Researcher: An isoleucine on one of the target's strands stands out in this site, with the binder meeting both its side chain and its backbone. The target is a Phage-Barnase-EndoU-ColicinE5/D-RelE like nuclease 3 domain-containing protein from Eubacteriales, possibly just one domain of it.

Its sequence is: MKYIDYVPDIIESPDYVGINPNEDGTESVELIKRYRDNILVGIKLDEENGYLYVSTMHDIQEGKINRRLHSGRIKEFSVDTKENK

The starting binder, a nanobody, is: QVQLVESGGGLVQAGGSLRLSCAASGSILIILTMGWYRQAPGKERELVAAIDLVDRTEYADSVKGRFTISRDNAKNTVYLQMNSLKPEDTAVYYCNFRLILRTGTTGSFRAYWGKGTPVTVSS

Structure prediction before any mutation:
């Protein structure tokens, strides 16, 4: 798996997005993109310093995507054509 | 370099309605939350309503049932529909976006504020 090669594409044009609180009061952003495999990138936000970083990256099964959509944990990320550059 | 432009404020009679808009432009990668805050003279700025990227919403108790936040992702725009307005709603309303900027190979996290749009509710 060459997940690192996909990171720019996933961040710029994810298929699904979510944001959830962590136990320490910070927030994590989930970005999911469908390829042959479905890839999830997790981003942690350091709001005090304006800093973000990739905290996790792994494949995610279609069934798990569907459950998270149904529960409202993630939503489809809509991007018009001018935002696809 | 993100600009937020608010519109839709003004003078309205008590019981009336206004719709505020706030549009973001610039090198935006992802908008995480959009929200509306207000500040009346002599008072602290307070949250009015917020919406996140999965459409979860939060409202101040004083506006629940009267105000509705919504968004248009294609236009990077957040709206605040204000119904049944009261003189107590008189304030300057500010929009706020928490977002990820496009900055080379990785994004950076920023919060931006609009300049504010005044709302006056007369009795």
């Amino acid at each position: 798996m060459k997940y690192i090669d996909y990171v720019p594409d996933i961040i710029e044009s994810p298929d699904y997005v979510g944001i959830n609180p962590n136990e320490d009061g910070t927030e994590s952003v989930e970005l999911i993109k469908r390829y042959r495999d479905n890839i999830l990138v997790g981003i942690k936000l350091d709001e005090e310093n304006g800093y973000l970083y990739v905290s996790t990256m792994h494949d995610i099964q279609e069934g798990k995507i569907n459950r998270r959509l149904h529960s409202g944990r993630i939503k489809e990320f809509s991007v018009d054509t001018k935002e696809n550059k | 370099q993100v600009q937020l432009v608010e519109s839709g404020g003004g003078l309205v009679q008590a019981g009336g309605s206004l719709r505020l808009s706030c549009a973001a432009s610039g090198s935006i990668l992802i908008i995480l939350t959009m929200g509306w805050y207000r500040q009346a003279p002599g008072k602290e700025r307070e949250l009015v309503a917020a919406i996140d990227l999965v459409d979860r919403t939060e409202y101040a108790d004083s506006v629940k049932g009267r105000f509705t936040i919504s968004r248009d992702n294609a236009k990077n725009t957040v709206y605040l529909q204000m119904n049944s307005l009261k003189p107590e709603d008189t304030a300057v309303y500010y929009c706020n976006f928490r977002l990820i900027l496009r900055t080379g190979t990785t994004g950076s996290f920023r919060a931006y504020w609009g300049k504010g749009t005044p709302v006056t509710v007369s009795s």

Modeller: That is the target's Ile19, which faces the binder's CDR2 loop. Numbering runs sequentially along each chain, without an antibody scheme. Every structure and binding outcome here is computed rather than measured.

Researcher: Each trial mutates the incumbent, the best binder so far. Is Asp52 to Asn predicted to hold the target more firmly than the starting design does?

Modeller: No, less firmly. Asp52, in CDR2, rests against the target's Ile19, and with Asn no reliable pose emerges. The two are nearly the same shape, so the charge may matter, though that contact doesn't explain why.

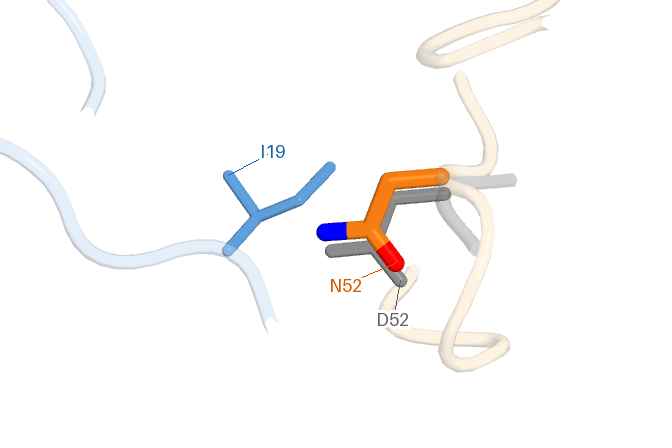
Asp52 to Asn beside the target's Ile19, with the old side chain gray, the new one orange and target residues blue. The close-ups each come from a single predicted structure, whose polar contacts are dashed; the discussion ignores those that don't recur across predictions.

Researcher: Would one anticipate weaker binding from Asp55 to Glu, Arg56 to Gln and Gly107 to Val together?

Modeller: Yes, much weaker binding is anticipated. In CDR2, Asp55 forms a salt bridge with the target's Lys75, and Arg56 hydrogen bonds to its Ile19 backbone. Gly107, in CDR3, only grazes the target's Leu52. The variant has no dependable pose, and the blame can't be divided.

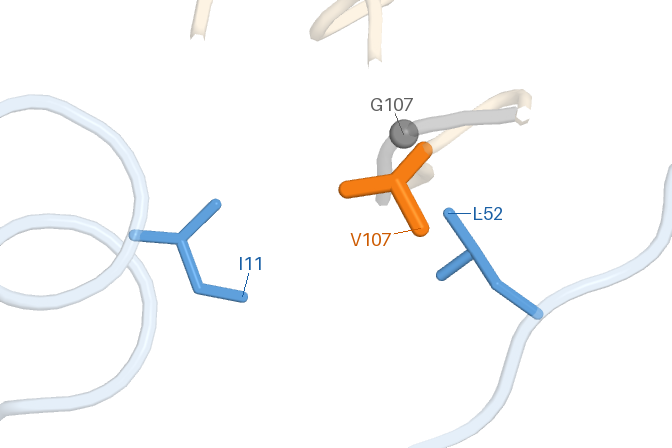
Gly107 to Val, laid onto the earlier pose, with the target's Ile11 and Leu52.

Researcher: Is Leu53 to Val expected to enhance or reduce affinity?

Modeller: It is expected to enhance it, and this becomes the incumbent. Both side chains pack from CDR2 onto the target's Val17, Gly18 and Ile19. A shorter, beta-branched residue may fit that strand more comfortably, but the unchanged partners don't settle it.

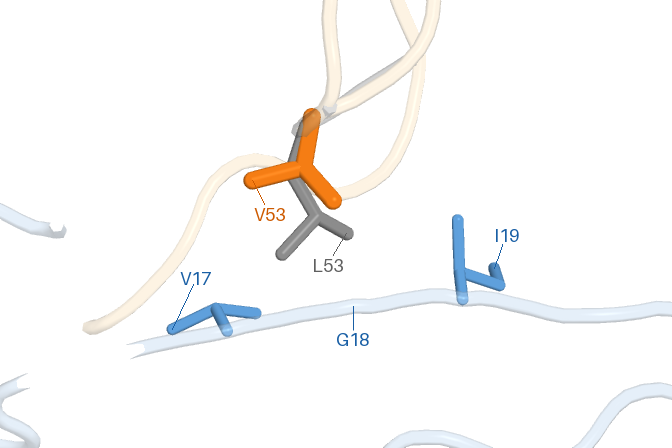
Leu53 to Val with the target's Val17, Gly18 and Ile19.

Researcher: Is the Arg56 to Ser variant worse at binding than the incumbent?

Modeller: Yes, it is predicted to be far worse, with no trustworthy pose. Serine can hydrogen bond, but is probably too short to reach the target's Ile19 backbone as arginine does.

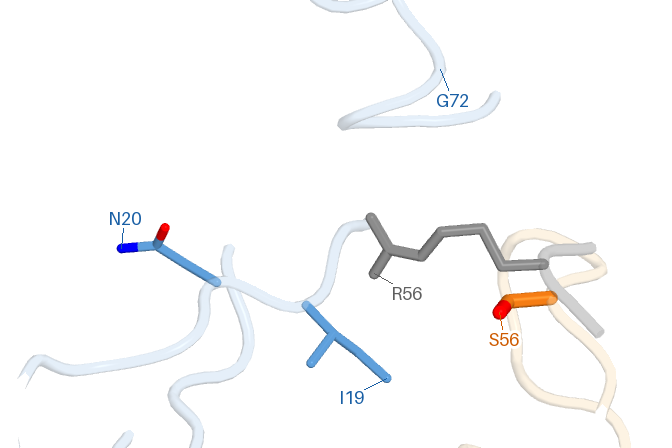
Arg56 to Ser with the target's Ile19, Asn20 and Gly72.

Researcher: Is Asp52 to Tyr predicted to strengthen or weaken binding?

Modeller: To weaken it greatly. A ring might seem a good partner for the target's Ile19, yet the binder finds no clear placement. Since Asn also loses, bulk alone is unlikely to be the problem.

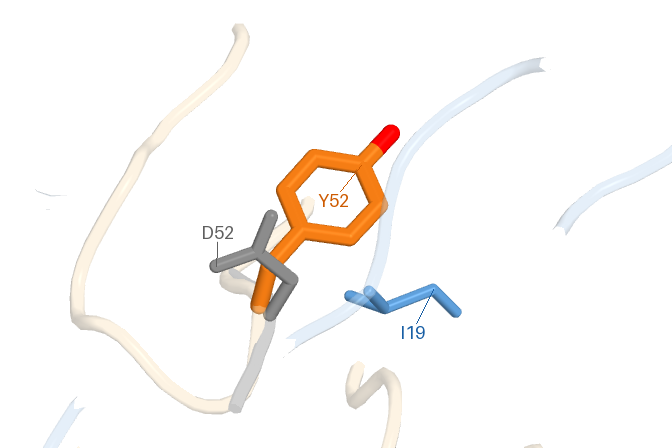
Asp52 to Tyr, laid onto the earlier pose, with the target's Ile19.

Researcher: With Gly107 to His, does the binder become less sticky toward the target?

Modeller: No, it is predicted to become stickier, and His107 is carried forward. Where glycine only brushed the target's Leu52, histidine lies against its helix at Pro8, Ile11 and Glu12, and hydrogen bonds to Glu12. A flat, polar ring suits a patch that mixes nonpolar surface with an acid.

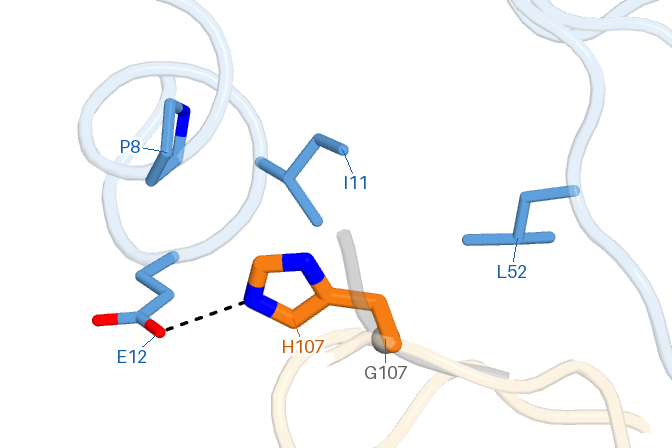
Gly107 to His with the target's Pro8, Ile11, Glu12 and Leu52.

Researcher: I'm curious whether His107 to Met leaves the target bound more firmly.

Modeller: No, less firmly in the prediction. Methionine covers the same helix residues but loses the hydrogen bond to the target's Glu12, which suggests that histidine contributes more than packing.

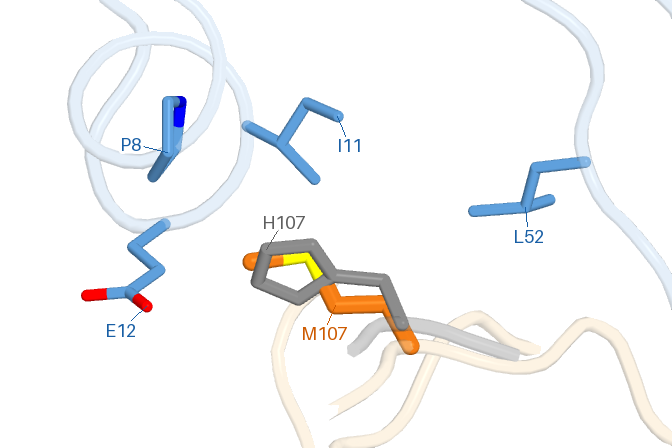
His107 to Met with the target's Pro8, Ile11, Glu12 and Leu52.

Researcher: Would one anticipate poorer binding with Arg98 to His, Arg102 to Asn and Phe109 to Met?

Modeller: Yes, far poorer binding is anticipated, and the pose becomes uncertain. All are in CDR3. In the incumbent, Arg98 pairs with the target's Glu27 and Glu47, and Arg102 with its Glu12. Phe109 packs on the target's Leu45 and Glu47 and bonds backbone to backbone with Gly50. Losing the positive charges could be costly, but no mutation is isolated.

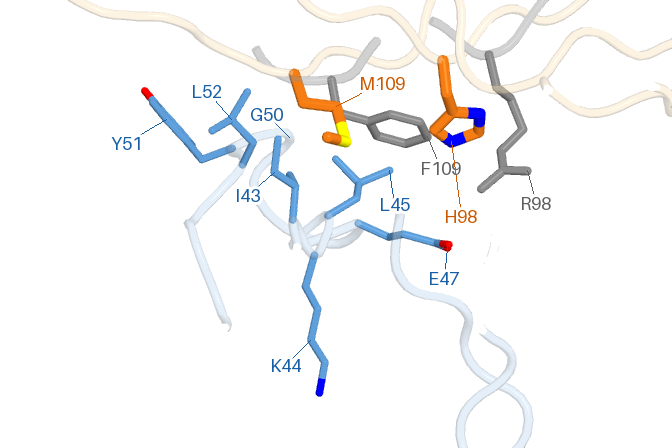
Phe109 to Met and Arg98 to His with the target's Leu45, Glu47, Gly50 and Leu52.

Researcher: Are Leu29 to Phe, His107 to Asp and Ser108 to Asn together expected to enhance or reduce affinity?

Modeller: They are expected to reduce it sharply. In CDR1, Leu29 rests on the target's Glu12, and Phe spreads onto Ile11, Pro14 and Phe77 too. But Asp107 leaves the helix and merely skims the target's Gly50, while position 108 stays marginal. The binder also loses Ile30's packing on Pro14 and Arg102's salt bridge. Repulsion between Asp107 and the target's Glu12 is one possible cause.

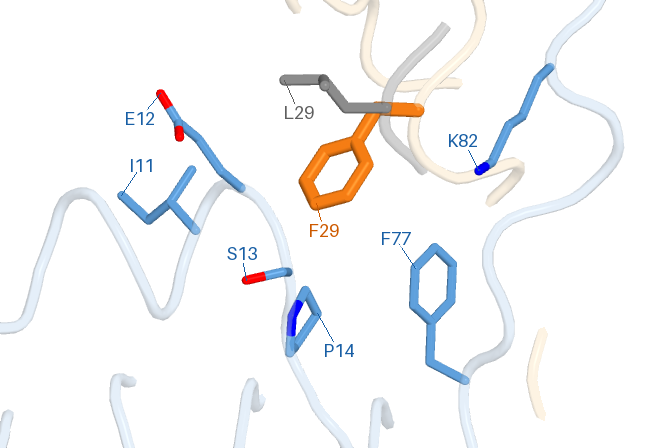
Leu29 to Phe with the target's Ile11, Glu12, Pro14 and Phe77.

Researcher: Is a variant with Gly26 to Asp, Asp55 to His and Arg110 to Val worse at binding?

Modeller: Yes, it is modelled as much worse, without a credible pose. Neither Gly26 in CDR1 nor Arg110 in CDR3 has a steady contact in the incumbent. That makes Asp55's salt bridge to the target's Lys75 the obvious suspect, though the other mutations could disturb their loops.

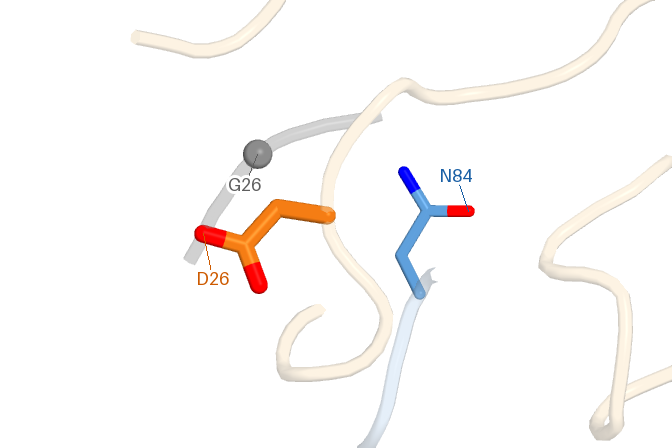
Gly26 to Asp, laid onto the earlier pose, with the target's Asn84.

Researcher: Is Asp52 to Gly predicted to strengthen or weaken binding?

Modeller: To weaken it severely, with no settled pose. Glycine removes the side chain that touches the target's Ile19. Similar, larger and smaller replacements all lose, so the aspartate may help organise CDR2, though the contacts don't show that.

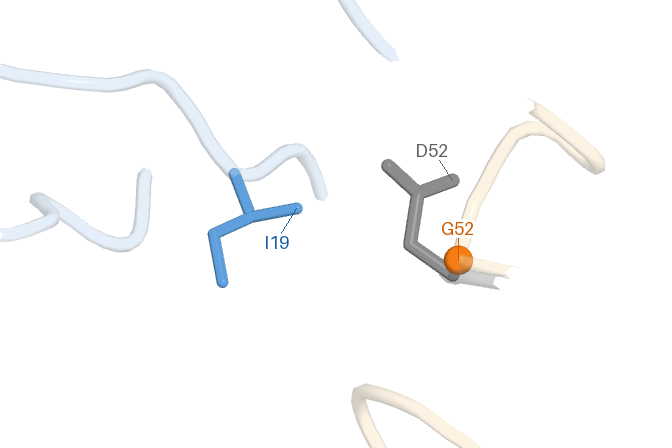
Asp52 to Gly, laid onto the earlier pose, with the target's Ile19.

Researcher: With Ile28 to Met, Leu29 to Arg and Arg56 to Tyr, does the binder become less sticky?

Modeller: Yes, less sticky by prediction. Arg29 gains salt bridges with the target's Glu12 and Glu83 and a hydrogen bond to the Glu12 backbone. Position 28 goes from no steady contact to grazing Glu83. However, Tyr56 gives up the bond to the target's Ile19, and His107 slips off Pro8. Even with the binder's Arg71 no longer close to the like-charged target Lys75, the losses apparently outweigh the gains.

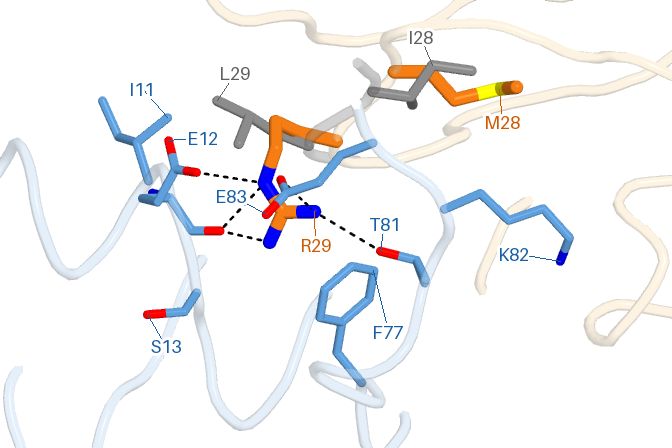
Leu29 to Arg and Ile28 to Met with the target's Ile11, Glu12 and Glu83.

Researcher: Does Leu29 to Gln leave the target bound more firmly?

Modeller: No, the computed binding is less firm. Glutamine keeps the packing on the target's Glu12 and adds hydrogen bonds to the Ile11 and Glu12 backbone, while Arg56 gains one to Asn20. These contacts don't explain the loss, although burying a polar group does cost it its bonds to water.

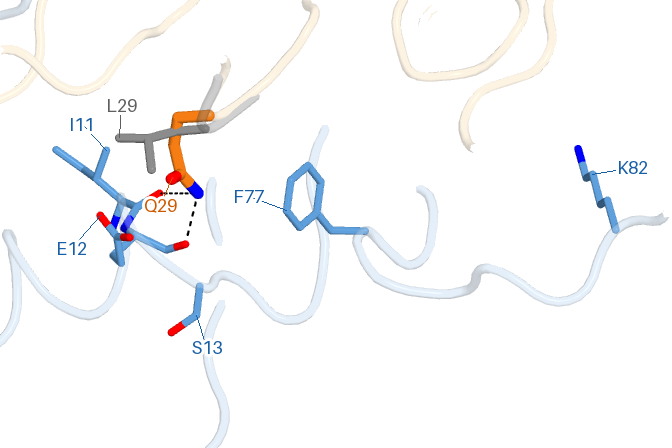
Leu29 to Gln with the target's Ile11, Glu12, Ser13 and Phe77.

Researcher: Would one anticipate the Leu29 to Tyr variant to bind less well?

Modeller: Yes, much weaker binding is anticipated. Tyrosine packs on the target's Ile11 and Glu12 and bonds to their backbone, but His107 loses Pro8 and both its packing and hydrogen bond with Glu12. The two binder residues may compete for this helix. Still, Gln loses without displacing His107, so crowding can't be the whole explanation for preferring leucine.

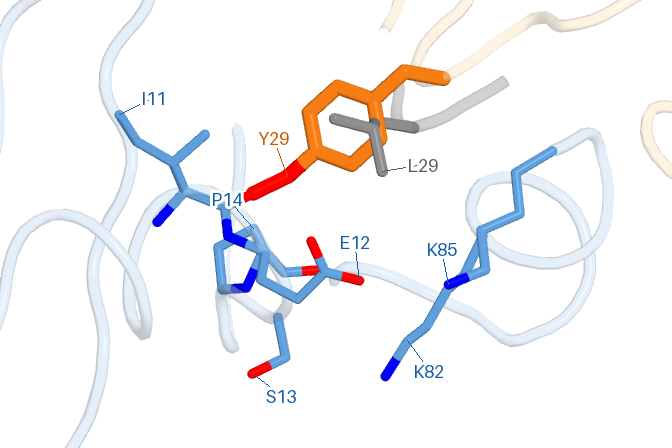
Leu29 to Tyr with the target's Ile11, Glu12, Ser13 and Pro14.

Researcher: Are Leu32 to Val, Arg98 to Tyr and Ile100 to Leu expected to enhance or reduce affinity?

Modeller: They are expected to reduce it heavily, leaving no convincing pose. In the incumbent, CDR1's Leu32 packs on the target's Ile19 and Val29, and CDR3's Ile100 on the target's Leu52. The variant reshapes both side chains and removes the charge facing Glu27 and Glu47, so any of these could be responsible.

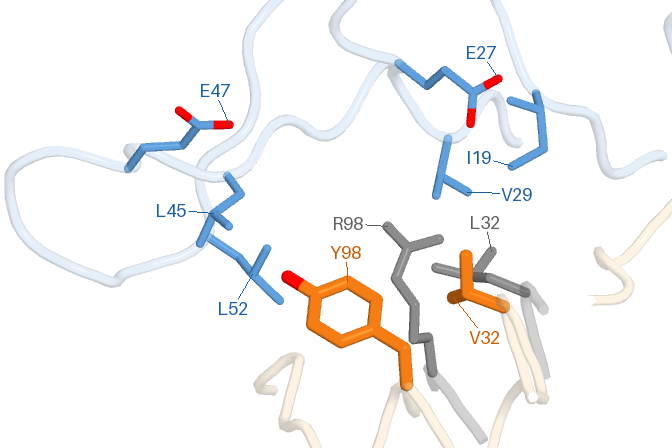
Leu32 to Val and Arg98 to Tyr with the target's Ile19, Glu27, Val29 and Glu47.

Researcher: Is a variant with Val54 to Gln, Thr105 to Ser and Ser108 to Arg worse at binding?

Modeller: No, it is predicted to be better, and all three are carried forward. In CDR2, Val54 packs on the target's Ile74 and Lys75. Gln keeps those, extends to Gly18 and Ile19, and hydrogen bonds to the backbone of Ile19 and Arg73, linking a strand and a loop. Arg56 gains a bond to the target's Asn20, while Asp52 leaves Ile19. In CDR3, position 105 still has no steady contact and 108 only light ones. Gln54 is the plausible contributor, but is not tested alone.

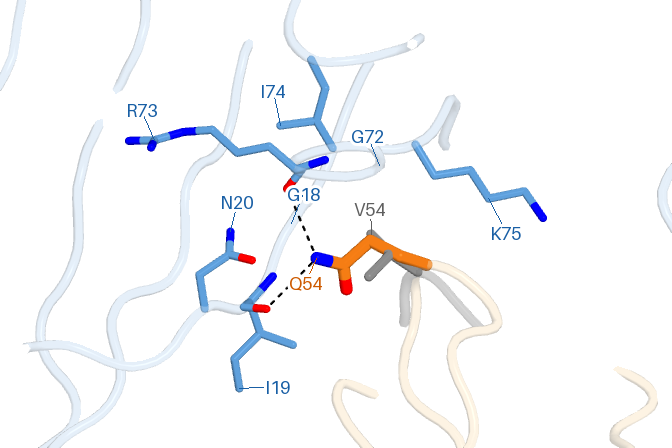
Val54 to Gln with the target's Gly18, Ile19, Arg73, Ile74 and Lys75.

Researcher: Is Arg98 to Asn predicted to strengthen or weaken binding?

Modeller: To weaken it drastically, and the binder can't be placed with confidence. A short, neutral amide cannot replace salt bridges to the target's Glu27 and Glu47. This single mutation supports a need for positive charge and reach, consistent with the His and Tyr combinations.

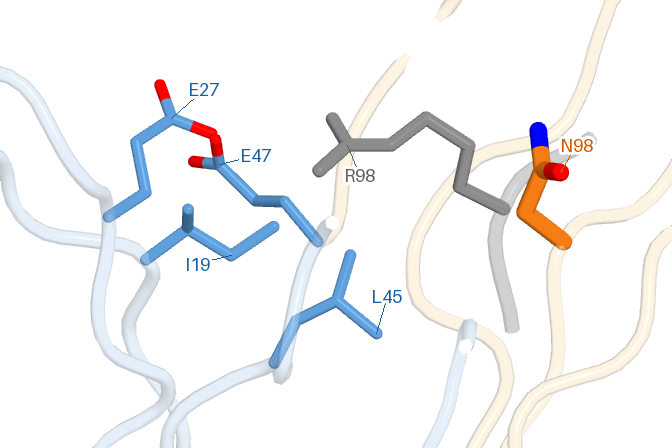
Arg98 to Asn with the target's Ile19, Glu27, Leu45 and Glu47.

Researcher: With Leu32 to Lys, does the binder become less sticky?

Modeller: Yes, far less sticky in the model, with no reliable pose. Leucine sits on the target's nonpolar Ile19 and Val29. Lysine would probably bury a charge there, which is costly without a close partner.

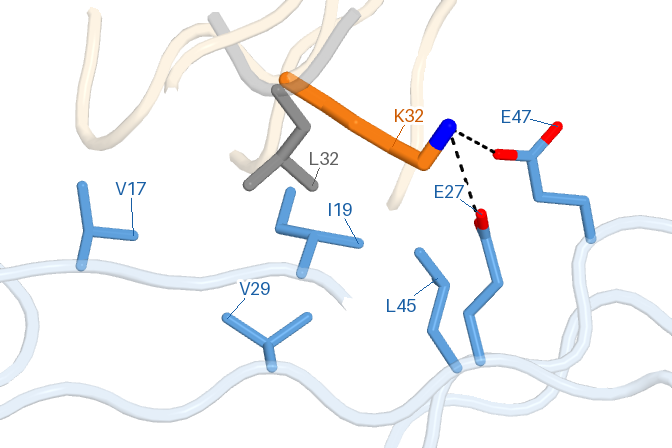
Leu32 to Lys with the target's Val17, Ile19, Val29 and Leu45.

Researcher: Does Arg102 to Tyr leave the target bound more firmly?

Modeller: No, much less firmly by prediction. The salt bridge with the target's Glu12 dwindles to a glancing touch. Over in CDR2, Gln54 loses its packing on Lys75 and Arg56 its bond to Asn20, suggesting that this charge pair helps seat the whole binder.

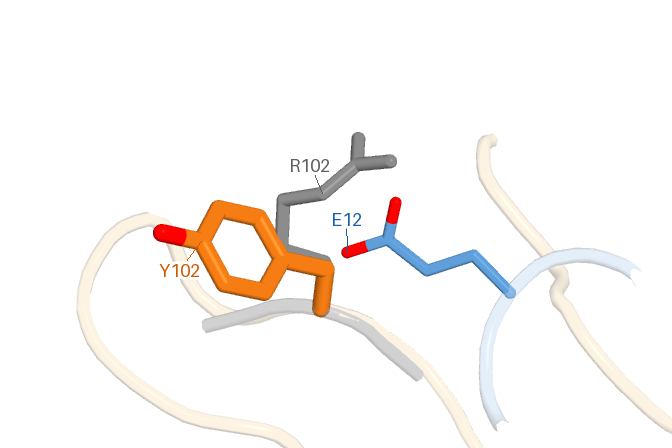
Arg102 to Tyr with the target's Glu12.

Researcher: Which design comes out best overall?

Modeller: The one carrying Leu53 to Val, Val54 to Gln, Thr105 to Ser, Gly107 to His and Ser108 to Arg. It has a confidently modelled interface and is predicted to bind far better than the start.

Its sequence is: QVQLVESGGGLVQAGGSLRLSCAASGSILIILTMGWYRQAPGKERELVAAIDVQDRTEYADSVKGRFTISRDNAKNTVYLQMNSLKPEDTAVYYCNFRLILRTGSTHRFRAYWGKGTPVTVSS

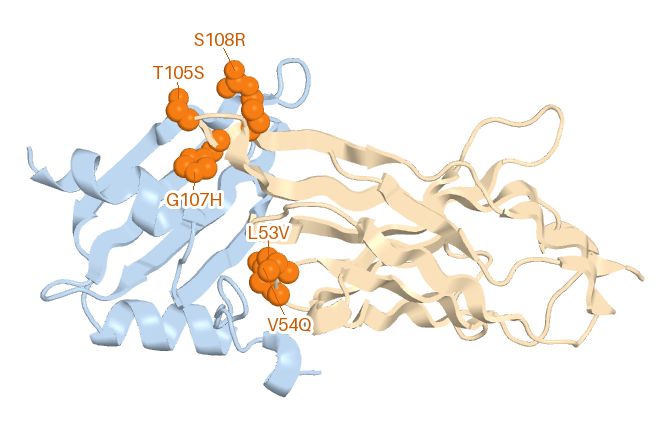
The whole final complex, with the target pale blue, the binder pale orange and side chains that differ from the start as orange spheres.

Researcher: What does this target want from a binder?

Modeller: The predictions favor complementary charges around a nonpolar patch. Binder Arg98 meets the target's Glu27 and Glu47, and Arg102 its Glu12. Asp55 meets Lys75, though it is only tested in combinations. The patch suits hydrophobic binder residues: Leu32 on Ile19 and Val29, and a compact Val53 on Val17, Gly18 and Phe77. Ile30, Ile100 and Phe109 add packing whose individual worth is untested.

They also favor polar side chains that reach a partner: Arg56 to the target's Ile19 backbone and Asn20, His107 to its Glu12, and probably Gln54 to its backbone at Ile19 and Arg73. They argue against neutralising those arginines, putting a charge at binder position 32, or replacing Asp52. They likewise favor keeping the binder's Leu29, where larger or more polar residues add contacts without improving predicted binding.